Antibody Fv substitutions against a Bacillales thioesterase

The starting design was an antibody Fv that sat across several strands of a Bacillales thioesterase and the loops beside them, using all three VH CDRs together with CDR-L1 and CDR-L3. All structures and outcomes here were computed, and none was tested by experiment.

Target sequence: MEDVLEIVVRSTEIDVNGHVNNAKYLEYLEWGREGWYEKADLPYDKFLNMGIQTVTVNININYRKECRQNDQLSIITRPEKVGRNSYVLLQEIFNQHGVKCADALITCVAMDAETRKSREVPDELRALFN

Starting design: VH: QVQLQESGPGLVKPSETLSLTCTVSGFTHSSIFIHWVRQAPGKGLEWLGVILSPTLTFYNTPFTSRLTISVDTSKNQFSLKLSSVTAADTAVYYCAREESKAFDHWGQGTLVTVSS VL: EIVLTQSPDFQSVTPKEKVTITCRASQSEDIKIHWYQQKPDQSPKLLIKHSSELQSGIPSRFSGSGSGTDFTLTINSLEAEDAATYYCQQSFDFLLTFGQGTKLEIK

Here is the predicted structure of the unmutated complex.
Amino acid sequence: MEDVLEIVVRSTEIDVNGHVNNAKYLEYLEWGREGWYEKADLPYDKFLNMGIQTVTVNININYRKECRQNDQLSIITRPEKVGRNSYVLLQEIFNQHGVKCADALITCVAMDAETRKSREVPDELRALFN
Amino acid sequence: QVQLQESGPGLVKPSETLSLTCTVSGFTHSSIFIHWVRQAPGKGLEWLGVILSPTLTFYNTPFTSRLTISVDTSKNQFSLKLSSVTAADTAVYYCAREESKAFDHWGQGTLVTVSS
Amino acid sequence: EIVLTQSPDFQSVTPKEKVTITCRASQSEDIKIHWYQQKPDQSPKLLIKHSSELQSGIPSRFSGSGSGTDFTLTINSLEAEDAATYYCQQSFDFLLTFGQGTKLEIK
């Protein structure tokens, strides 16, 4: 199951060279993941009621093309793979011309909220993968 | 099962607008990325564009001035309009569903001939 | 634009033979290649996605491999029904391209 978040690059996101700051891309990806969870009917409070937290433990990002103020970006979030206690999301950012600006693999771990130890990925989340 | 069906006039006069519809059925979730691909007789596949949402489309560079792709989400109908056609636009036109970057379902294709 | 060049353009093949079709990309940017089979007067059919993943319902005699700029589709024991034109496709961004096609005919 895939989700698309559309944004417009704002002036506050631009460095002195007129391009989106590299760290800002991570915020765009975070907003994309929030939308993906919402679409999957797995918002943070539903996980909390299930006694589960998801934690991002690794982000591997490639910066492919610079983005500028007023660019219209599309952030696409896709399930990539799922293991026993962890899963990977593929996230991609495209500009208004369909050119890929960034791509990332986001590794997440399911955690038991009470014990704070890793646990099996819940069936509701696992079902979103192949 | 997801199914795609192209429809529209098989003959279009030069300089007019080619207009096709792709009707999509049998899917179980709301997000559908629909691509349009054409194939001139005896030639290879040529990607035209994609629609990701009612407001988000991308077009192959040669077609940006002539091509419009749209969707009526209430009918699951996707439309392609190509303006100012010439004989070079004669082709079989396909719609295809993308899942994870690959085209896993294709319509049967519809031949459009541009002839005076 | 990423140009995909297939080789060969045409090949006459014998049943039971191992057949290899290549696809070369003009750029190396972590590209994944998808492979399609098209029989006369039919729509393309997805065989291999993401360079090496066999699509559900496709016979195991088909396989894909490769990385960087060089990718292959392999048919390990050709059957008469495999006579078709084969296309590779890349989707690094939303400026998608196809290879020019490889036609296989049965001797």

Numbering runs sequentially along each chain and follows no antibody scheme. Binder residues are marked VH or VL, and unmarked residues belong to the target.

In the starting model, VH F33 lay against target V4 and I76, VH T55 and VH L56 met E6, and VH F58 covered Q96 to G98. CDR-H3 faced a charged patch, where VH E98 paired with R78 and VH K101 with E92. VL D30 formed a salt bridge with R64, while CDR-L3 ran alongside the target loop from G98 to K100. This design served as the first lead, and each mutant was built on and compared with the lead of the moment.

VH K101E seemed to diminish predicted affinity sharply. The CDR-H3 lysine had formed a salt bridge with target E92, despite lying near the positive K100. The mutant could not be placed reliably on the target, so its contacts were unknown, but turning a charge pair into two facing acids was a likely cause. The lysine stayed.

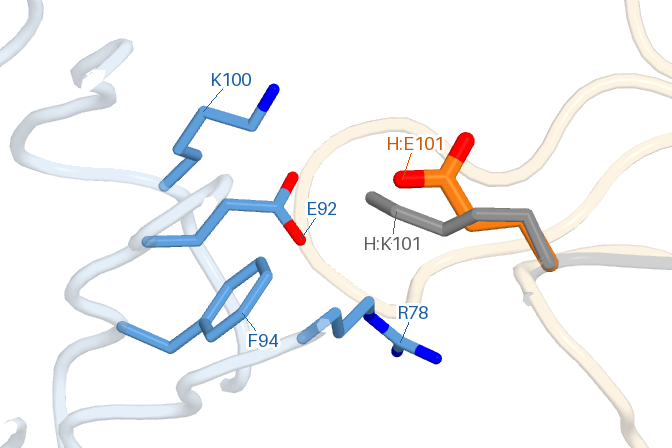
VH K101E is overlaid on the earlier pose near target R78, E92 and K100, with the old side chain gray, the new one orange and target residues blue. These views use one predicted model apiece and draw its polar contacts as dashes; only those that persist from model to model count as bonds in the text.

When VL F92A and VL F94S were introduced into the current lead, predicted binding was greatly weakened. In CDR-L3, VL F92 had rested against target R64 and K100, and VL F94 against target I76, F94 and G98. With both rings gone, no dependable binding mode emerged. Lost packing was the plausible reason, though the pair did not show which ring mattered more. Neither substitution was kept.

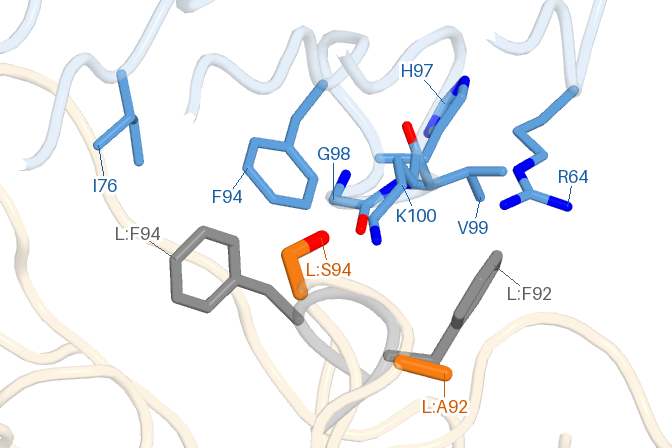
VL F92A and VL F94S are overlaid on the earlier pose beside target R64, I76, F94, G98 and K100.

The computed verdict on VH S100R with VL D93W was severely reduced binding. VH S100 had hydrogen bonded through its backbone to target E2, and VL D93 had fitted against target F94, V99 and K100. The mutant's position on the target was uncertain. Tryptophan may have crowded the target loop, or arginine may have been unwelcome near R78, but the effects could not be separated and both were dropped.

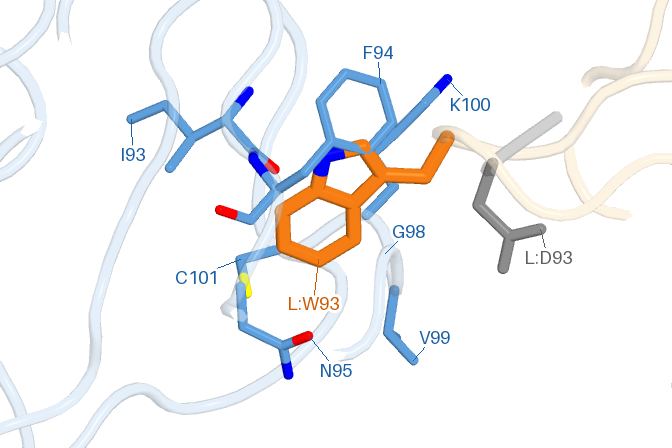
VL D93W is overlaid on the earlier pose among target F94, N95, V99 and K100.

After VH S31A, the predicted affinity was about the same. The CDR-H1 serine had hydrogen bonded to target K39, whereas alanine, lacking the hydroxyl, only grazed K39 and E2. That bond apparently contributed little, as is common for polar contacts that water can replace. The current lead was retained.

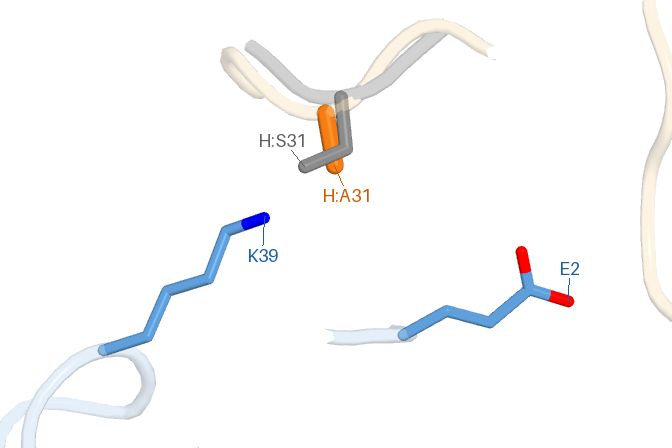
VH S31A is shown with target E2 and K39.

VL F92G appeared to cut modelled affinity drastically. The phenylalanine had lain against target R64 and K100, with its backbone hydrogen bonded to K100, and the glycine mutant found no trustworthy placement. This single substitution showed that the position mattered in its own right. Glycine presumably gave up the packing surface and may also have loosened CDR-L3. It was not kept.

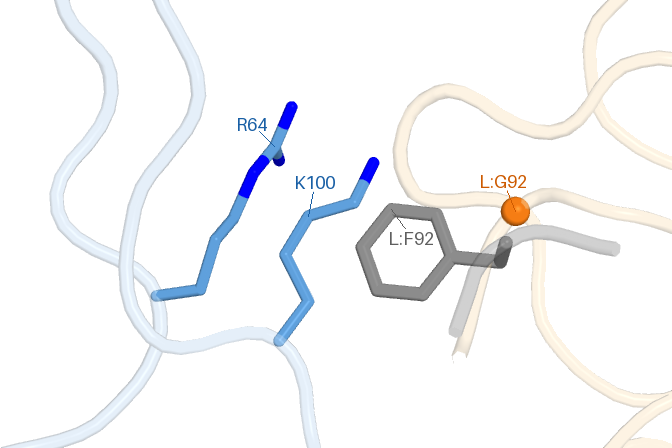
VL F92G is overlaid on the earlier pose next to target R64 and K100.

When VH F33Y and VL D30E were introduced together, predicted binding was left essentially unchanged. In CDR-H1, the tyrosine traded nonpolar contact with target V4 and I76 for a hydrogen bond to E2. In CDR-L1, the longer acid preserved the salt bridge with R64 but came close to the negative D103. Elsewhere, VH E98 lost its salt bridge with R78, and VH K101 was no longer near K100. Gains and losses may have cancelled, and the lead did not change.

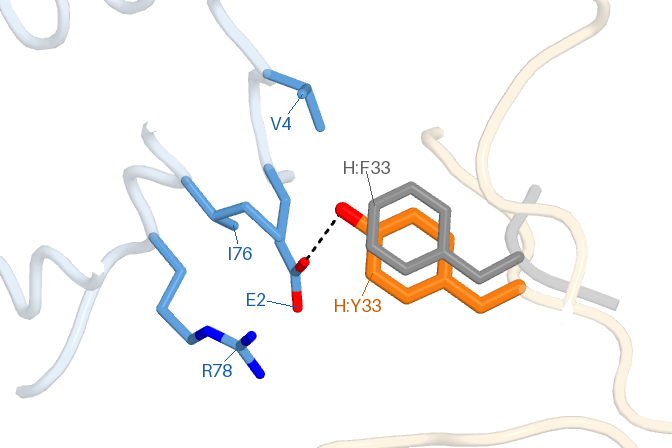
VH F33Y is shown with target E2, V4, I76 and R78.

The verdict on VH L56N with VH S100W was roughly unchanged binding in the prediction. The CDR-H2 asparagine still touched target E6, as leucine had, and added a hydrogen bond to S74. The CDR-H3 tryptophan leaned on R78 and P79, but the backbone bond to E2 disappeared. VL F94 also lost its packing against G98, and VH K101 its proximity to K100. The new contacts brought no net benefit, and neither substitution was carried forward.

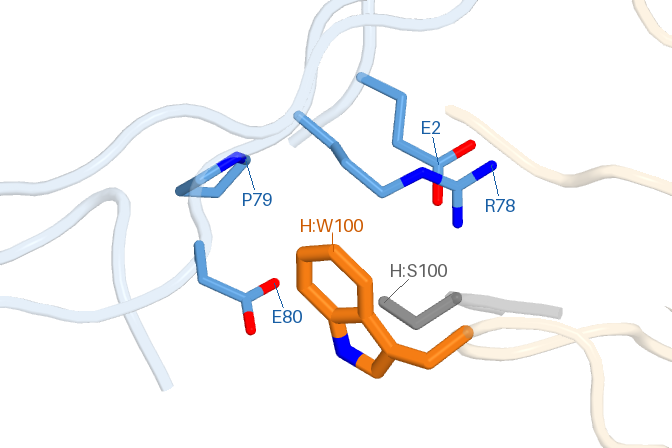
VH S100W is shown with target E2, R78, P79 and E80.

After VL F92Y and VL F94S, the expected affinity was lower. The tyrosine only brushed target R64, F94 and K100, without the former backbone bond to K100. The serine held on to G98 and added a hydrogen bond to its backbone, but no longer reached target I76 and F94, and VL D93 slipped off V99. An extra polar bond apparently could not repay the packing lost at the two positions. The pair was set aside.

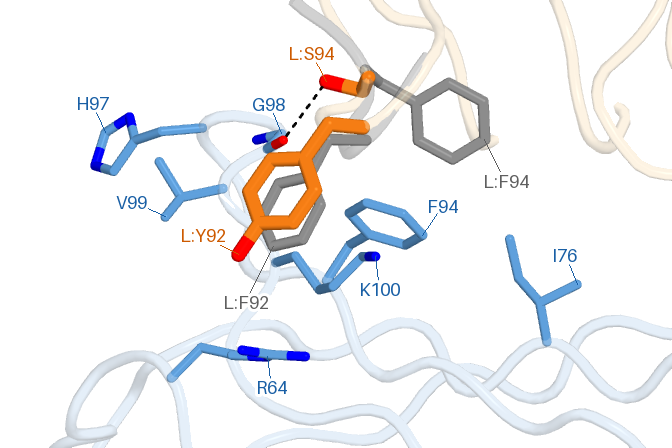
VL F92Y and VL F94S are shown with target R64, I76, F94, G98 and K100.

VL F92W seemed to enhance predicted affinity. Tryptophan made the same contacts as phenylalanine, lying against target R64 and K100 and keeping the backbone bond to K100, so no new partner explained the gain. A broader, electron-rich ring may simply have suited these long cationic side chains better. This mutant became the current lead.

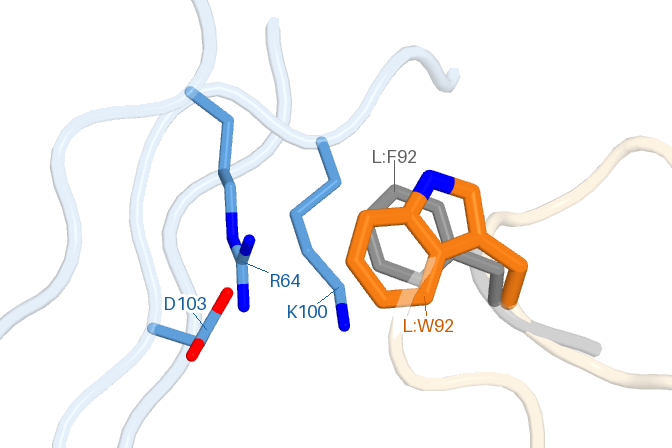
VL F92W is shown with target R64, K100 and D103.

When VH L56V was introduced into the current lead, modelled binding was improved. Both leucine and valine sat against target E6 from CDR-H2, and the contacts did not account for the difference. The shorter, branched side chain may have fitted the strand surface more easily. The substitution was carried forward alongside VL F92W.

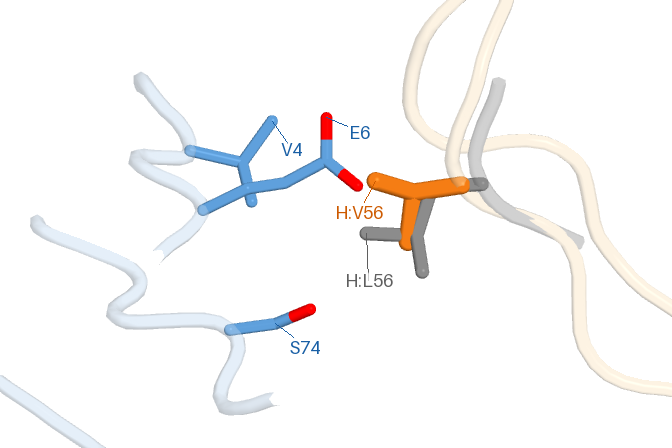
VH L56V is shown with target V4, E6 and S74.

The computed verdict on VH K101Q was essentially unchanged binding. Glutamine replaced the salt bridge to target E92 with a hydrogen bond, settled against R78 and removed the positive charge near K100. VH F33 gained contact with D3, while VL D93 gained a bond to the K100 backbone and lost contact with target F94. A neutral hydrogen bond donor evidently served about as well as lysine here, unlike the acid tried earlier. The lead stayed as it was.

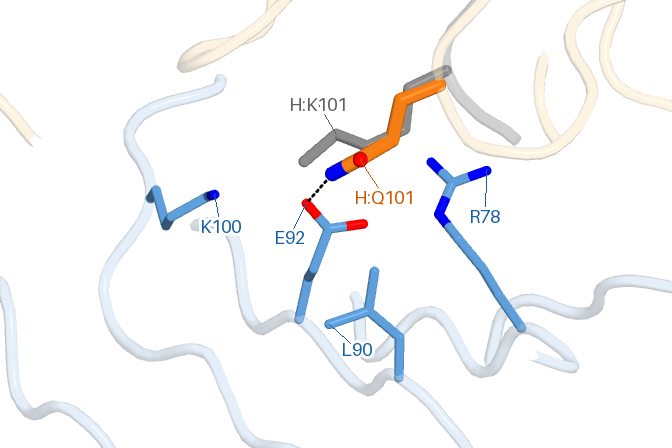
VH K101Q is shown with target R78, L90, E92 and K100.

After VH K101Q was combined with VL F94Y, the predicted affinity was higher. The glutamine again met target E92 and R78, with the same shifts nearby. The tyrosine kept a ring against target I76 and F94 and the backbone pairing with G98, and although it packed less against G98, it added a hydrogen bond to R78. Since the glutamine alone had made little difference, the gain pointed to the tyrosine and probably its hydroxyl, at least in this combination. Both entered the current lead.

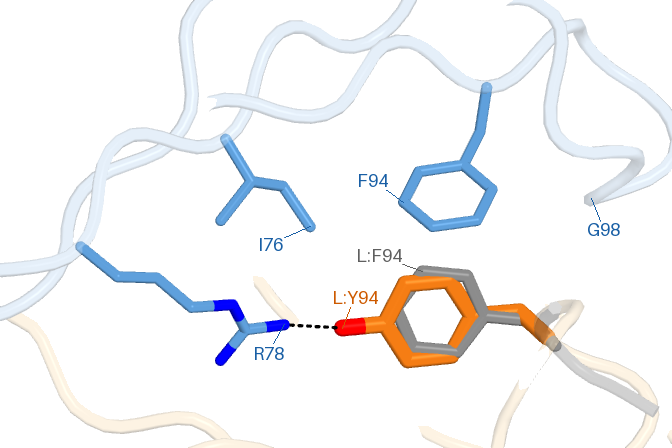
VL F94Y is shown with target I76, R78, F94 and G98.

VL W92S with VL Y94L seemed to diminish computed affinity greatly. Serine offered a backbone bond to target K100 but none of the tryptophan's packing against R64 and K100. Leucine stayed in touch with target F94 and G98 but lost I76 and the bond to R78. VL D30 picked up contacts with R64 and K100 while nearing the like-charged D103, VH T55 lost its bond to E6, and VL D93 left V99. The result again suggested a need for large rings in CDR-L3, without apportioning the loss between them. The mutant was discarded.

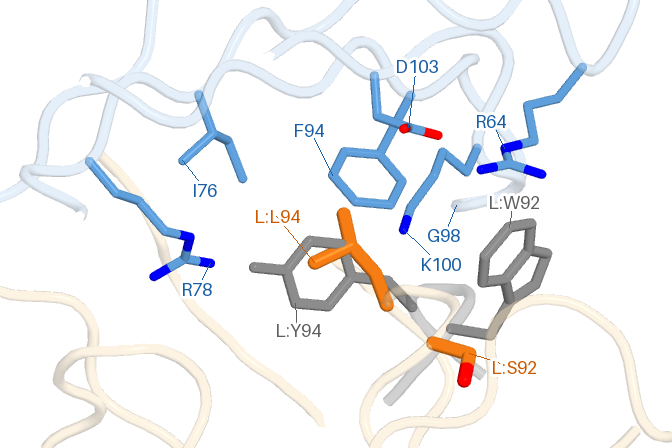
VL W92S and VL Y94L are shown with target R64, I76, R78, F94 and K100.

When VH E99D was introduced into the current lead, predicted binding was weakened. The CDR-H3 glutamate had made only glancing contact with target E2 and N130, whereas aspartate put its negative charge close to E2. Repulsion was a reasonable explanation, though other contacts also moved. VH F33 lost D3, VL D93 regained target F94, and a hydrogen bond to K100 now came from VL W92 instead of VL D93. The substitution was not kept.

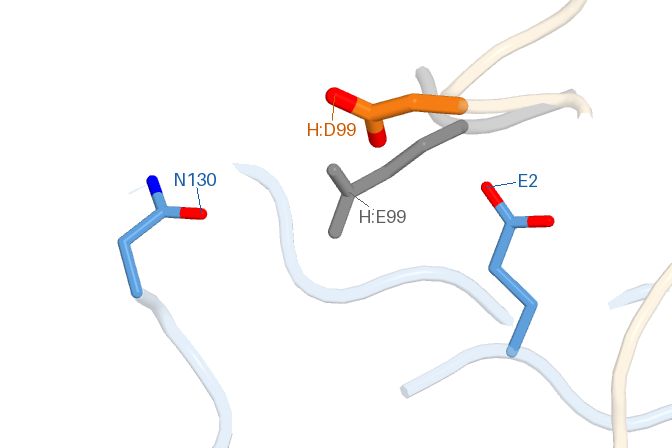
VH E99D is shown with target E2 and N130.

The verdict on VH E99K with VL D93N was improved binding in the model. Where glutamate had hardly engaged the target, lysine hydrogen bonded to the backbone of the terminal N130, and it removed an acid from the neighbourhood of E2. The asparagine kept the aspartate's contact with V99 and its bond to the K100 backbone, and VH V56 gained contact with V4. The lysine offered the more visible explanation, but neither substitution was tested alone. Both joined the current lead.

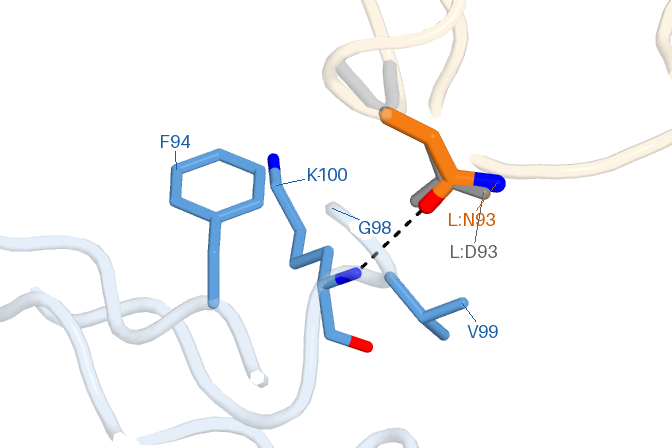
VL D93N is shown with target F94, G98, V99 and K100.

After VL N93D and VL Y94V, the predicted affinity was lower. The restored aspartate still bonded to the backbone of target K100 but lost V99. Valine touched target F94 and G98 and preserved the backbone pairing, yet reached neither I76 nor R78. VH F58 shifted from H97 toward S74, and VH E98 was no longer close to E2. Losing the tyrosine's reach was a plausible cause, though the reversion could have contributed. Neither was adopted.

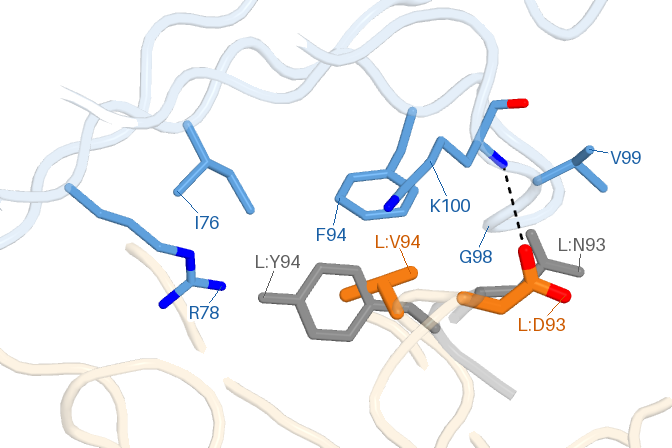
VL N93D and VL Y94V are shown with target I76, R78, F94, V99 and K100.

The best design overall carried VH L56V, VH E99K and VH K101Q, with VL F92W, VL D93N and VL F94Y. It was predicted to bind far better than the starting design, and its interface was modelled with confidence.

Final design: VH: QVQLQESGPGLVKPSETLSLTCTVSGFTHSSIFIHWVRQAPGKGLEWLGVILSPTVTFYNTPFTSRLTISVDTSKNQFSLKLSSVTAADTAVYYCAREKSQAFDHWGQGTLVTVSS VL: EIVLTQSPDFQSVTPKEKVTITCRASQSEDIKIHWYQQKPDQSPKLLIKHSSELQSGIPSRFSGSGSGTDFTLTINSLEAEDAATYYCQQSWNYLLTFGQGTKLEIK

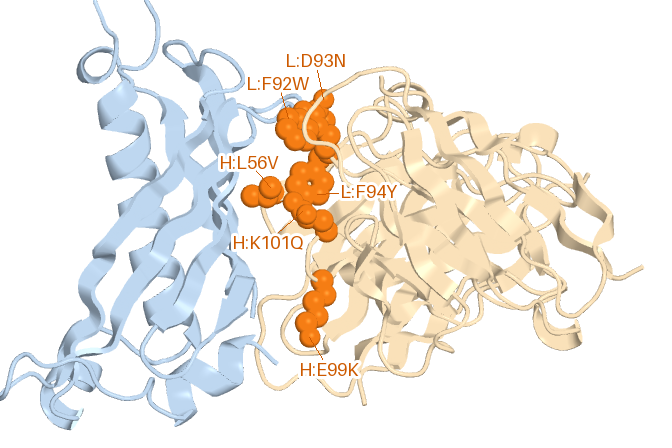
The whole final complex is shown with the target pale blue, the binder pale orange and the side chains that differ from the start as orange spheres.

Above all, the predictions favored two large aromatic side chains in CDR-L3. Tryptophan did best at VL 92, against target R64 and K100, and tyrosine at VL 94, where it covered target I76 and F94, bonded to R78 and paired its backbone with G98. Between them, a compact polar residue at VL 93 suited V99 and the K100 backbone. In CDR-H3, the predictions favored a hydrogen bond donor, lysine or glutamine, at VH 101 facing E92, and lysine at VH 99 when accompanied by asparagine at VL 93. Valine was preferred to leucine at VH 56, while VH 31 tolerated alanine. VH F33, VH L52, VH T55, VH F58 and the salt bridges from VH E98 and VL D30 also supported the final interface, though none was tested singly.

The predictions argued against an acid at VH 101, aspartate at VH 99 and glycine at VL 92. On the evidence of paired substitutions, they also disfavored other small residues at VL 92, nonaromatic residues at VL 94, and arginine at VH 100 together with tryptophan at VL 93.